User: The target is an alpha-D-phosphohexomutase C-terminal domain-containing protein from Gammaproteobacteria.

Target sequence: MIPWLLVAGIMSSSGKPLSELVNDRMKLFPCSGEINRKLTDPRGALEVIREHYSADALCVDETDGLSFEFTDWRFNLRMSNTEPVIRLNVESRGDPALMTKQTDEILALLKDQ

Starting nanobody, numbered sequentially: QVQLVESGGGLVQAEGSLRLSCLVSGDVDDDSLLGWYRQAPGKQREFVARIRDARNIHYADSVRGRFTISKDNSKKTLYLQMGSLQPEDTAVYYCRLIIENGYWGQGTQVTVSS

A model of the two together, with the target as the first chain:
């Protein structure tokens, strides 16, 4: 309820349609979207990712899979409860090339499992 | 575009040592993740070691303590120092830029005789 009033206020004061406001947000925080991969050993793949990135991470939260934050980017990697599928989301702070590079690196490490 | 060329393979006796090199050319920055993989006859290609920098180095369990990966960014060269070699280390060794559709070298044969 309150979020709709806030959105309406932003649209009214900015003079921009919602689609333009969403596009502006995506420019600030480029993201991979949700990427799904079927793996032979999803649990093993999670351990490889944890080992690979732990030394560089600023924040780690494992409440829902692996959520790692870095200075200018972050990712979440989690297992499906019912299938051998891993789900990856990557986001960067204003740097689409960094987001893409880190996404490709994570996917390469997962694929080796 | 990127090209990777391995060298330094050969025939070596068990317990011996060998150093592999991989010359990397093209648009590869100092922060790129590079690695070594190997494929024995009749087996799938397997991970051996990878490096981004001195703080991010990883080894397969089967080679930890015997192999050392390193790189020299000024020479654009990745190295694998292999010690205490055993016949089961016999394989074609590949250099790789580790990204999803990454680049592979043509490989260099390492044969360890007993």
């Amino acid at each position: 309820m309150i979020p709709w009033l806030l959105v309406a206020g932003i649209m009214s004061s900015s003079g921009k349609p919602l689609s333009e406001l969403v596009n502006d947000r995506m420019k600030l925080f480029p993201c991979s979207g949700e990427i799904n991969r079927k793996l032979t050993d999803p649990r093993g793949a999670l351990e490889v990712i944890r080992e690979h990135y732990s030394a560089d991470a600023l924040c780690v939260d494992e409440t829902d899979g692996l959520s790692f934050e870095f200075t200018d980017w972050r990712f979440n990697l989690r297992m499906s409860n019912t299938e051998p599928v891993i789900r990856l989301n990557v986001e960067s702070r204003g740097d689409p090339a960094l987001m893409t590079k880190q996404t490709d690196e994570i996917l390469a490490l997962l694929k080796d499992q | 575009q990127v090209q990777l060329v391995e060298s330094g393979g050969g025939l070596v006796q068990a317990e011996g040592s060998l150093r592999l090199s991989c010359l990397v050319s093209g648009d590869v920055d100092d922060d790129s993740l590079l690695g070594w993989y190997r494929q024995a006859p009749g087996k799938q290609r397997e991970f051996v070691a990878r490096i981004r920098d001195a703080r991010n180095i990883h080894y397969a369990d089967s080679v930890r303590g015997r192999f050392t990966i390193s790189k020299d960014n000024s020479k654009k060269t990745l190295y694998l120092q292999m010690g205490s070699l055993q016949p089961e280390d016999t394989a074609v060794y590949y250099c790789r830029l580790i990204i999803e559709n990454g680049y592979w070298g043509q490989g260099t044969q390492v044969t360890v005789s007993s």

Model: The structures and binding effects described here are computed predictions, and none is a measurement.

User: What does N56R do in the nanobody's CDR2?

Model: By the model, the candidate is about as likely to bind, so the parent sequence stays. N56 hydrogen-bonds to the backbone of target H52, while the longer, positive arginine forms a salt bridge with target D56. The exchange seems roughly even.

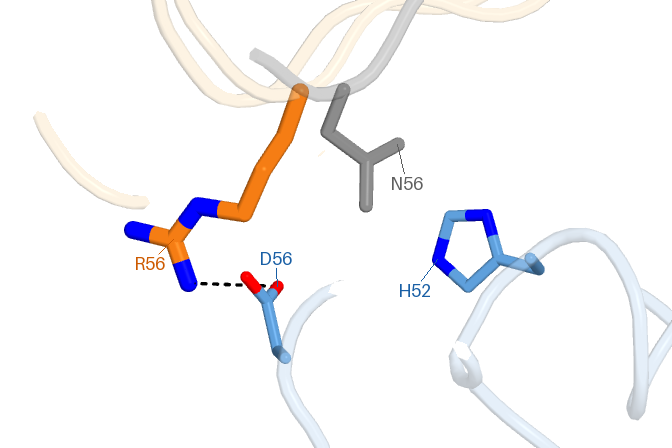
N56R near target H52 and D56, with the old side chain gray, the new one orange and target residues blue. The close-ups each come from a single predicted structure, whose polar contacts are dashed; the text counts only contacts that most of the models share.

User: And N56R together with H58Y in CDR2 and I98V in CDR3?

Model: This candidate is more likely to bind, by the model, and becomes the parent sequence. R56 again pairs with target D56. Y58 keeps histidine's packing against target E51 and H52 and adds a hydrogen bond to the H52 backbone. V98 settles against target L109, which I98 only grazes. Since N56R alone is neutral, the gain probably needs at least one of the other swaps.

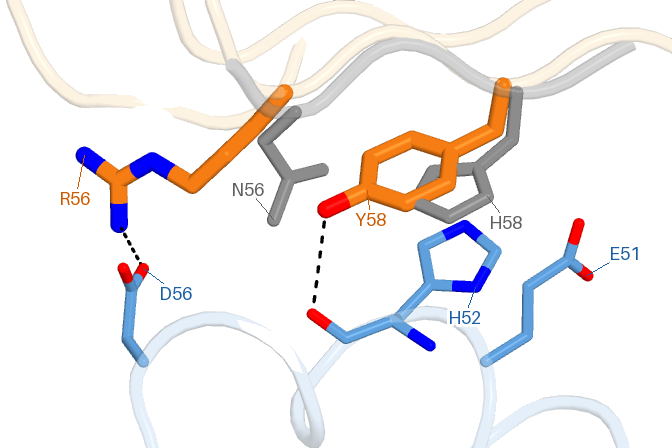
H58Y and N56R with target E51, H52 and D56.

User: What about L33I in CDR1, with R96K and E100D in CDR3?

Model: The model makes binding far less likely and cannot place the nanobody reliably. In the parent sequence, L33 rests on target E105 and L109, and R96 and E100 form salt bridges with target D112 and R37. These chemically mild swaps alter shape or reach, but none can be singled out.

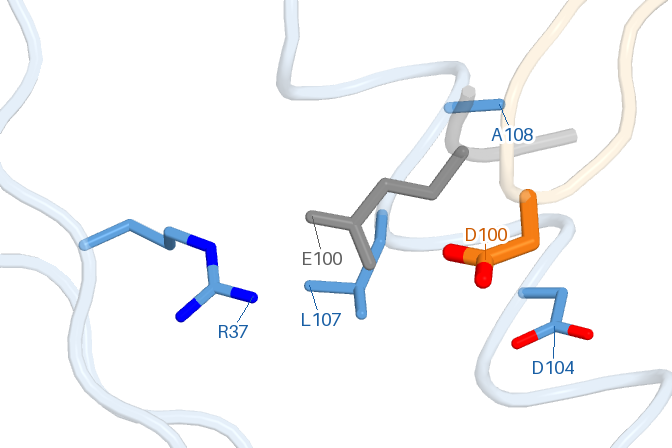
E100D with target R37, D104, L107 and A108.

User: Suppose L33I comes with R52K and Y58H in CDR2?

Model: Binding is predicted to be less likely. I33 keeps leucine's contacts, but K52 leans on target H52 instead of making arginine's salt bridge with target E105. H58 loses tyrosine's hold on target E51 and H52, and binder R50 also lets go of H52. The lost polar contacts may explain the decline.

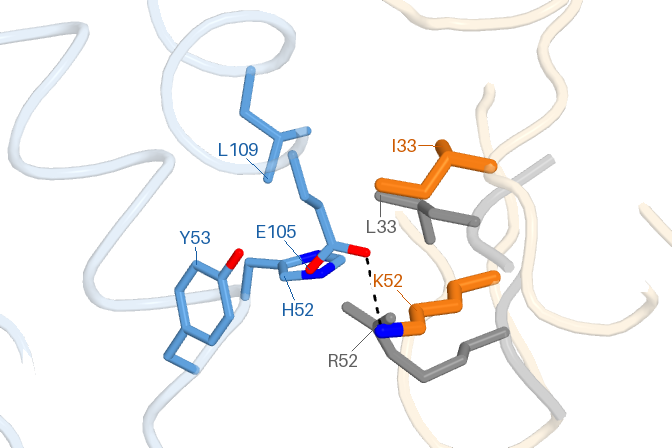
L33I and R52K with target H52, Y53, E105 and L109.

User: How do R56Q, R96W and I99K fare?

Model: The candidate is much less likely to bind, by the model, and its placement is uncertain. It removes the positive charges that pair with target D56 and D112, and replaces the isoleucine lying against target D104. Any of these could matter.

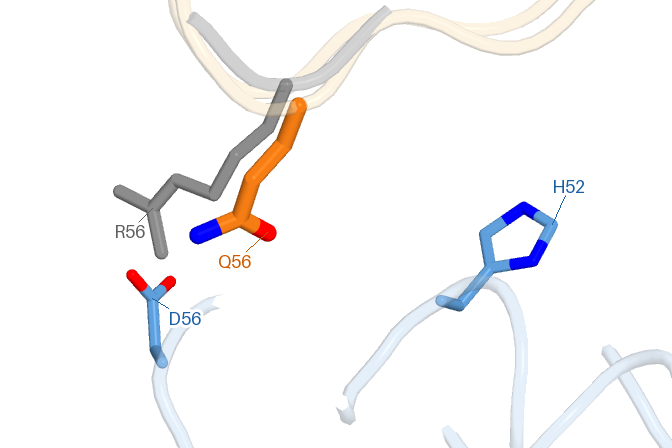
R56Q laid onto the parent sequence's pose, with target H52 and D56.

User: What happens with D53T alone, in CDR2?

Model: The model rates it more likely to bind, and it becomes the parent sequence. Neither residue touches the target consistently, so direct contacts do not explain this. Binder L33 gains packing against target H52, and binder R52 no longer sits near the like-charged target K101. The swap may adjust the loop, or help by shedding negative charge near an acidic surface.

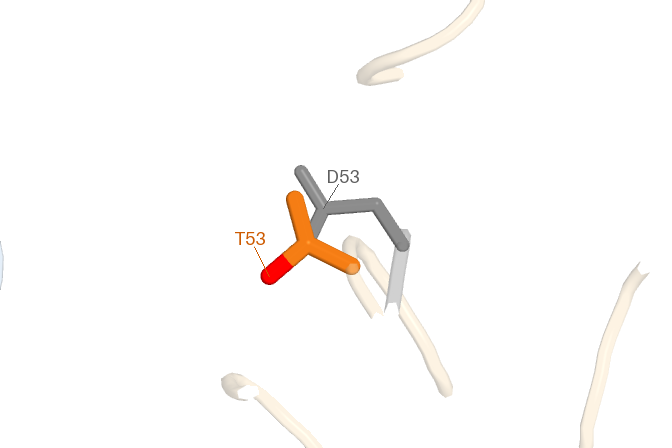
D53T, with no target residue close enough to draw.

User: And T53N, A54P and Y58H, all in CDR2?

Model: Binding becomes far less likely in the prediction. Binder positions 53 and 54 make no lasting contact before or after. H58 still packs against target E51 and H52, but its hydrogen bond goes to the backbone of E51 instead of H52. That hardly explains so large a drop, though proline might distort the loop.

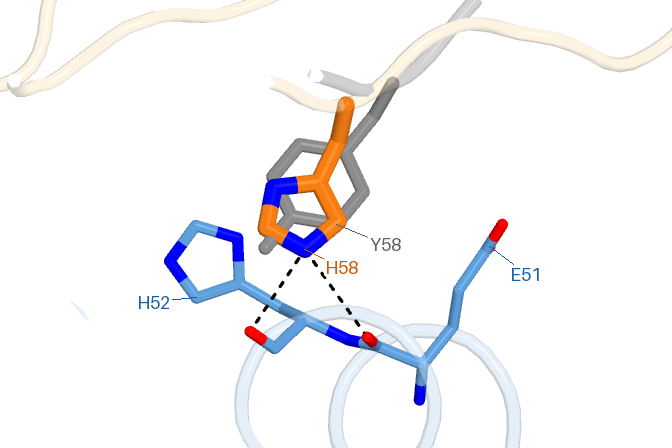
Y58H with target E51 and H52.

User: What about D29S in CDR1, with R52T and I99F?

Model: By the model, this one is far less likely to bind, with no dependable arrangement on the target. Serine and threonine cannot reproduce the salt bridges from D29 to target K101 and from R52 to target E105. Phenylalanine also adds bulk beside target D104.

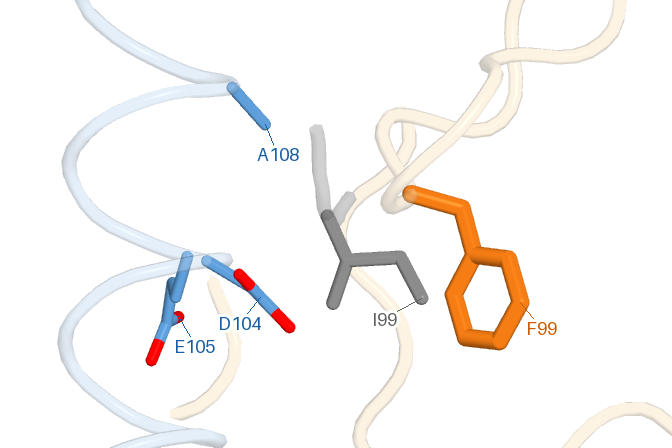
I99F with target D104, E105 and A108.

User: Where do Y58H, V98I and I99T lead?

Model: To a candidate the model finds less likely to bind. H58 again bonds to the backbone of target E51 instead of H52. I98 keeps valine's contact with target L109, while T99 only brushes target D104, where isoleucine packs. Binder L33 also loses target L109, and binder R50 its salt bridge with target D112, so the cost may be shared.

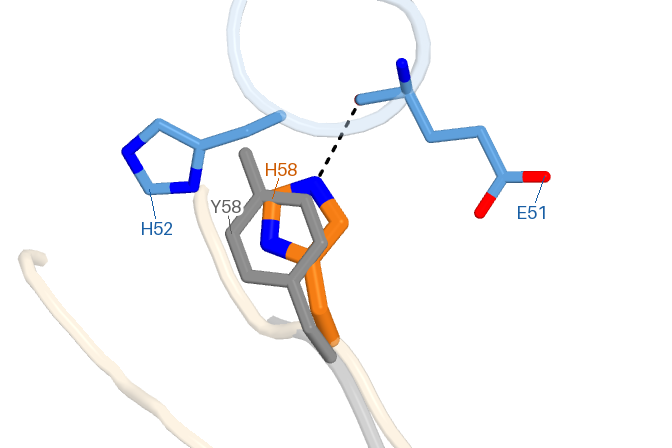
Y58H beside target E51 and H52.

User: What do L33H, R52N and E100F do?

Model: They make binding much less likely, by the model, and leave the complex unresolved. A polar ring replaces the leucine against target H52, E105 and L109, and the charges that pair with target E105 and R37 disappear. Their separate effects are unknown.

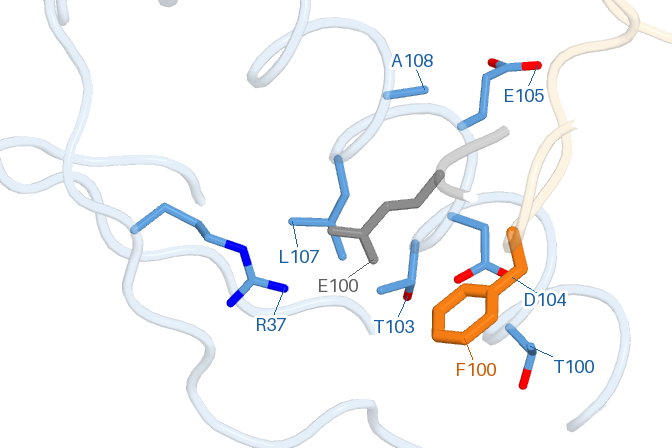
E100F laid onto the parent sequence's pose, with target R37, D104, L107 and nearby residues.

User: And D29N, L33I and I99F?

Model: Again the candidate is predicted to be far less likely to bind, without a trustworthy pose. Asparagine lacks the charge that D29 offers target K101, and the other swaps reshape side chains resting on the same target helix.

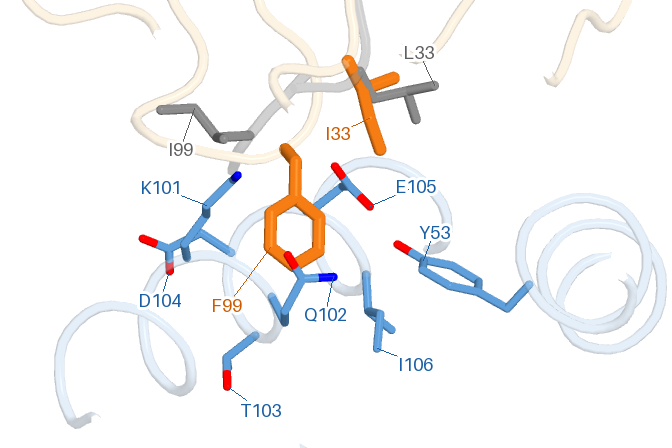
I99F and L33I laid onto the parent sequence's pose, with target Y53, K101, D104, E105 and neighbors.

User: How about S32R in CDR1, with R50L and Y58F in CDR2?

Model: The model finds binding far less likely and settles on no clear placement. Leucine cannot make R50's hydrogen bond to target H52 or its salt bridge with target D112, and phenylalanine lacks tyrosine's hydroxyl. R32 may also bring positive charge near target K101, which serine just grazes.

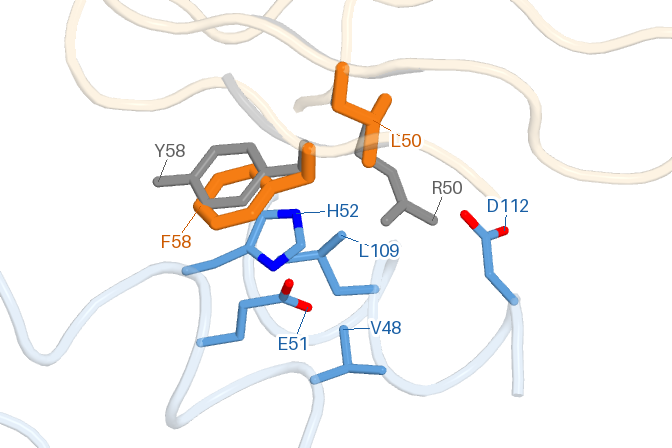
Y58F and R50L laid onto the parent sequence's pose, with target V48, E51, H52, L109 and D112.

User: What does I99K do by itself?

Model: It leaves the nanobody far less likely to bind, by the model. Isoleucine packs against target D104, whereas lysine only skims D104 and A108 and forms no salt bridge. A long, charged side chain seems to suit this spot poorly, despite the acid nearby.

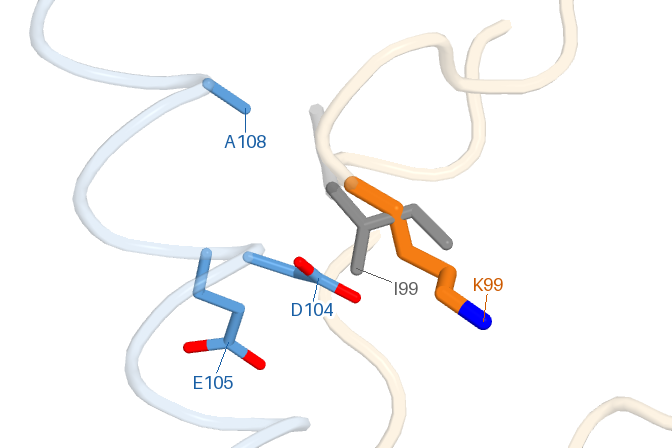
I99K with target D104, E105 and A108.

User: And R96Y by itself?

Model: Binding is much less likely, by the model, and no reliable pose emerges. Tyrosine cannot replace arginine's salt bridge with target D112. As the only swap, it suggests that this charge pair is an anchor, though the ring may also fit badly.

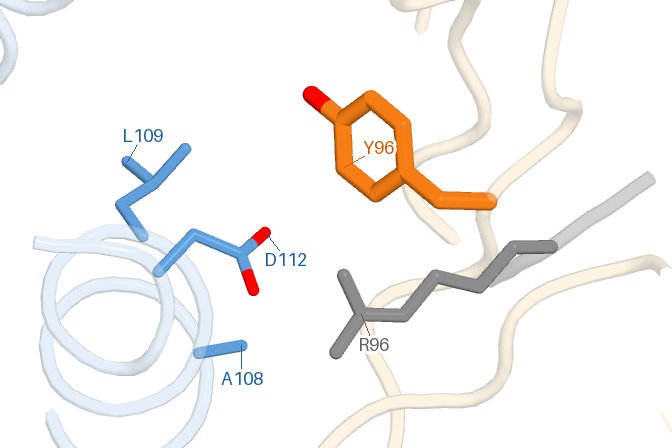
R96Y with target A108, L109 and D112.

User: What about D31N in CDR1, with I99S and E100D?

Model: The model judges this candidate more likely to bind, and it becomes the parent sequence. N31 gives up a salt bridge with target K101, and S99 only lightly meets the target helix. D100 loses glutamate's salt bridge with target R37 but keeps the backbone hydrogen bond to target D104, without the close approach of like charges. Binder N101 gains a hydrogen bond to D104. A better fit around D104 may outweigh the losses, though no swap is isolated.

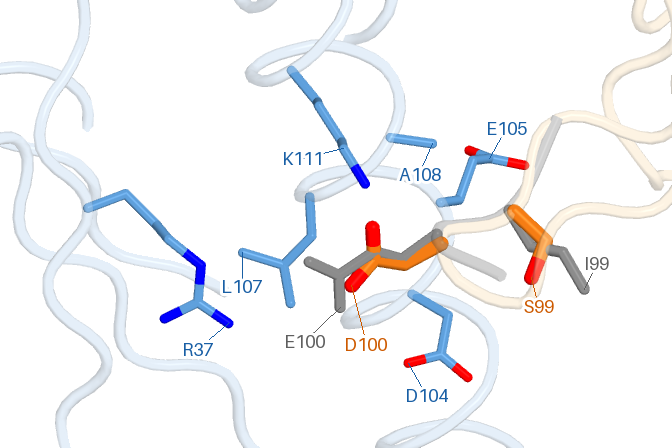
E100D and I99S with target R37, D104, E105, L107, A108 and K111.

User: How do S32F, Y58R and S99G fare?

Model: This candidate is far less likely to bind, by the model, and its position is unclear. It removes the tyrosine ring from target E51 and H52, adds bulk near target K101 and may loosen CDR3 with glycine.

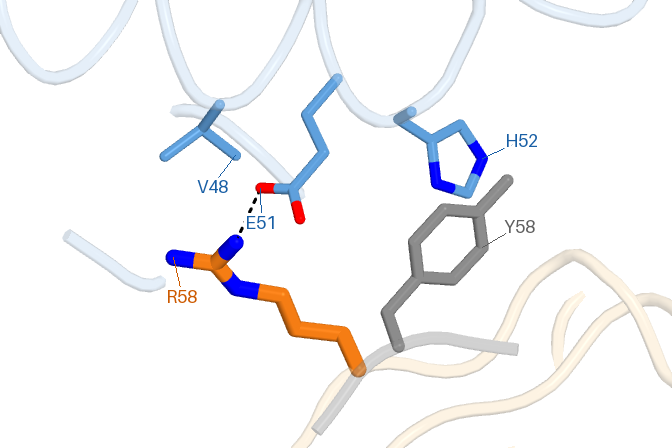
Y58R with target V48, E51 and H52.

User: And R56M, Y58T and V98D?

Model: Predicted binding is far less likely, with no convincing pose. Methionine cannot pair with target D56 as arginine does, and threonine lacks tyrosine's reach toward target H52. Aspartate puts a charge where valine meets the hydrophobic target L109.

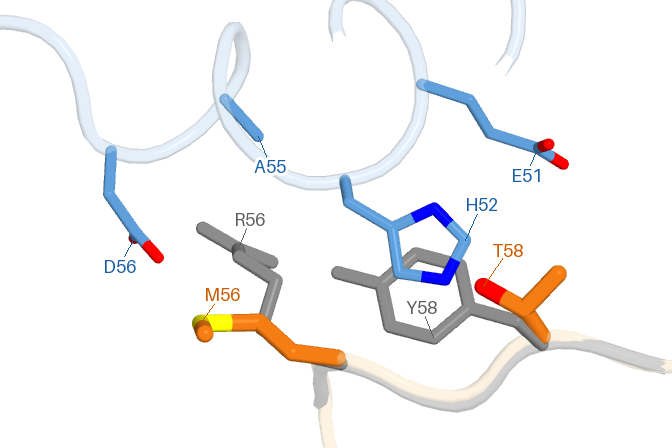
Y58T and R56M laid onto the parent sequence's pose, with target E51, H52, A55 and D56.

User: What about D29S, S32R and Y58M?

Model: By the model, binding is much less likely, and the docking is uncertain. Target K101 loses its acidic partner and may face an arginine instead. Methionine supplies neither tyrosine's ring nor its hydroxyl at target H52.

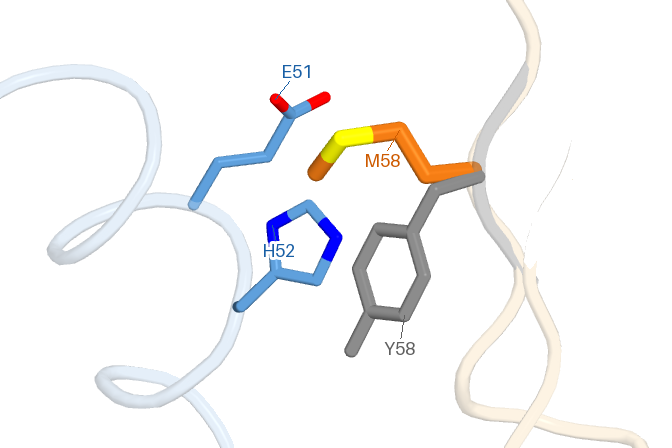
Y58M laid onto the parent sequence's pose, with target E51 and H52.

User: What does L33F do alone?

Model: The model makes this candidate less likely to bind. Phenylalanine still lies against target H52 and E105 and adds a backbone hydrogen bond to E105, but it loses leucine's contact with target L109. Binder N101 also loses its bond to target D104, so the ring may shift the fit.

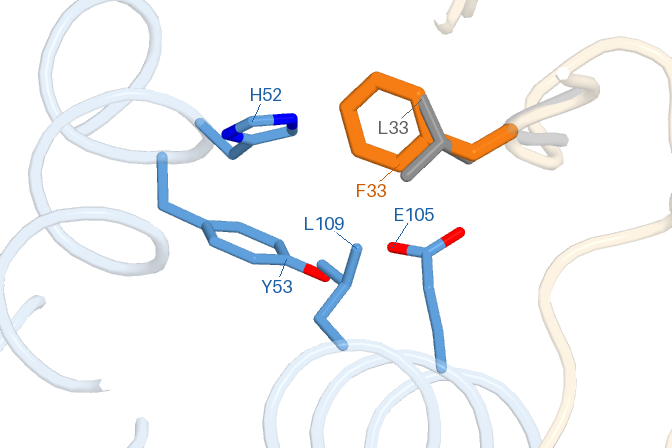
L33F with target H52, Y53, E105 and L109.

User: Which design comes out best, and what does this target want?

Model: The best carries D31N, D53T, N56R, H58Y, I98V, I99S and E100D. By the model it is far more likely to bind than the starting nanobody, and its interface is predicted with confidence.

Final sequence: QVQLVESGGGLVQAEGSLRLSCLVSGDVDDNSLLGWYRQAPGKQREFVARIRTARRIYYADSVRGRFTISKDNSKKTLYLQMGSLQPEDTAVYYCRLVSDNGYWGQGTQVTVSS

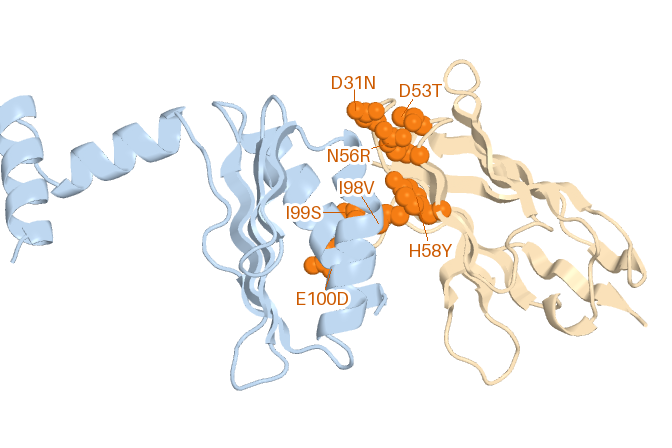
The final complex, with the target pale blue, the binder pale orange and side chains that differ from the start as orange spheres.

The predictions favor a binder that meets the target's acids with arginines: R50 and R96 at D112, R52 at E105 and R56 at D56. Only R96 is shown to matter by a single swap. Binder Y37 also hydrogen-bonds to target D112, and binder D29 supplies an acid for target K101.

They also favor aliphatic side chains, L33 and V98, against target L109, and Y58 packing on target E51 and H52 while bonding to the H52 backbone. Around target D104, the preferred combination is short and polar: binder S99, D100 and N101. Away from direct contact, threonine does better than aspartate at binder position 53.

The predictions argue against lysine at binder position 99, tyrosine at 96 and phenylalanine at 33. Every candidate that replaces Y58 or D29 also fares worse, though always with other swaps alongside.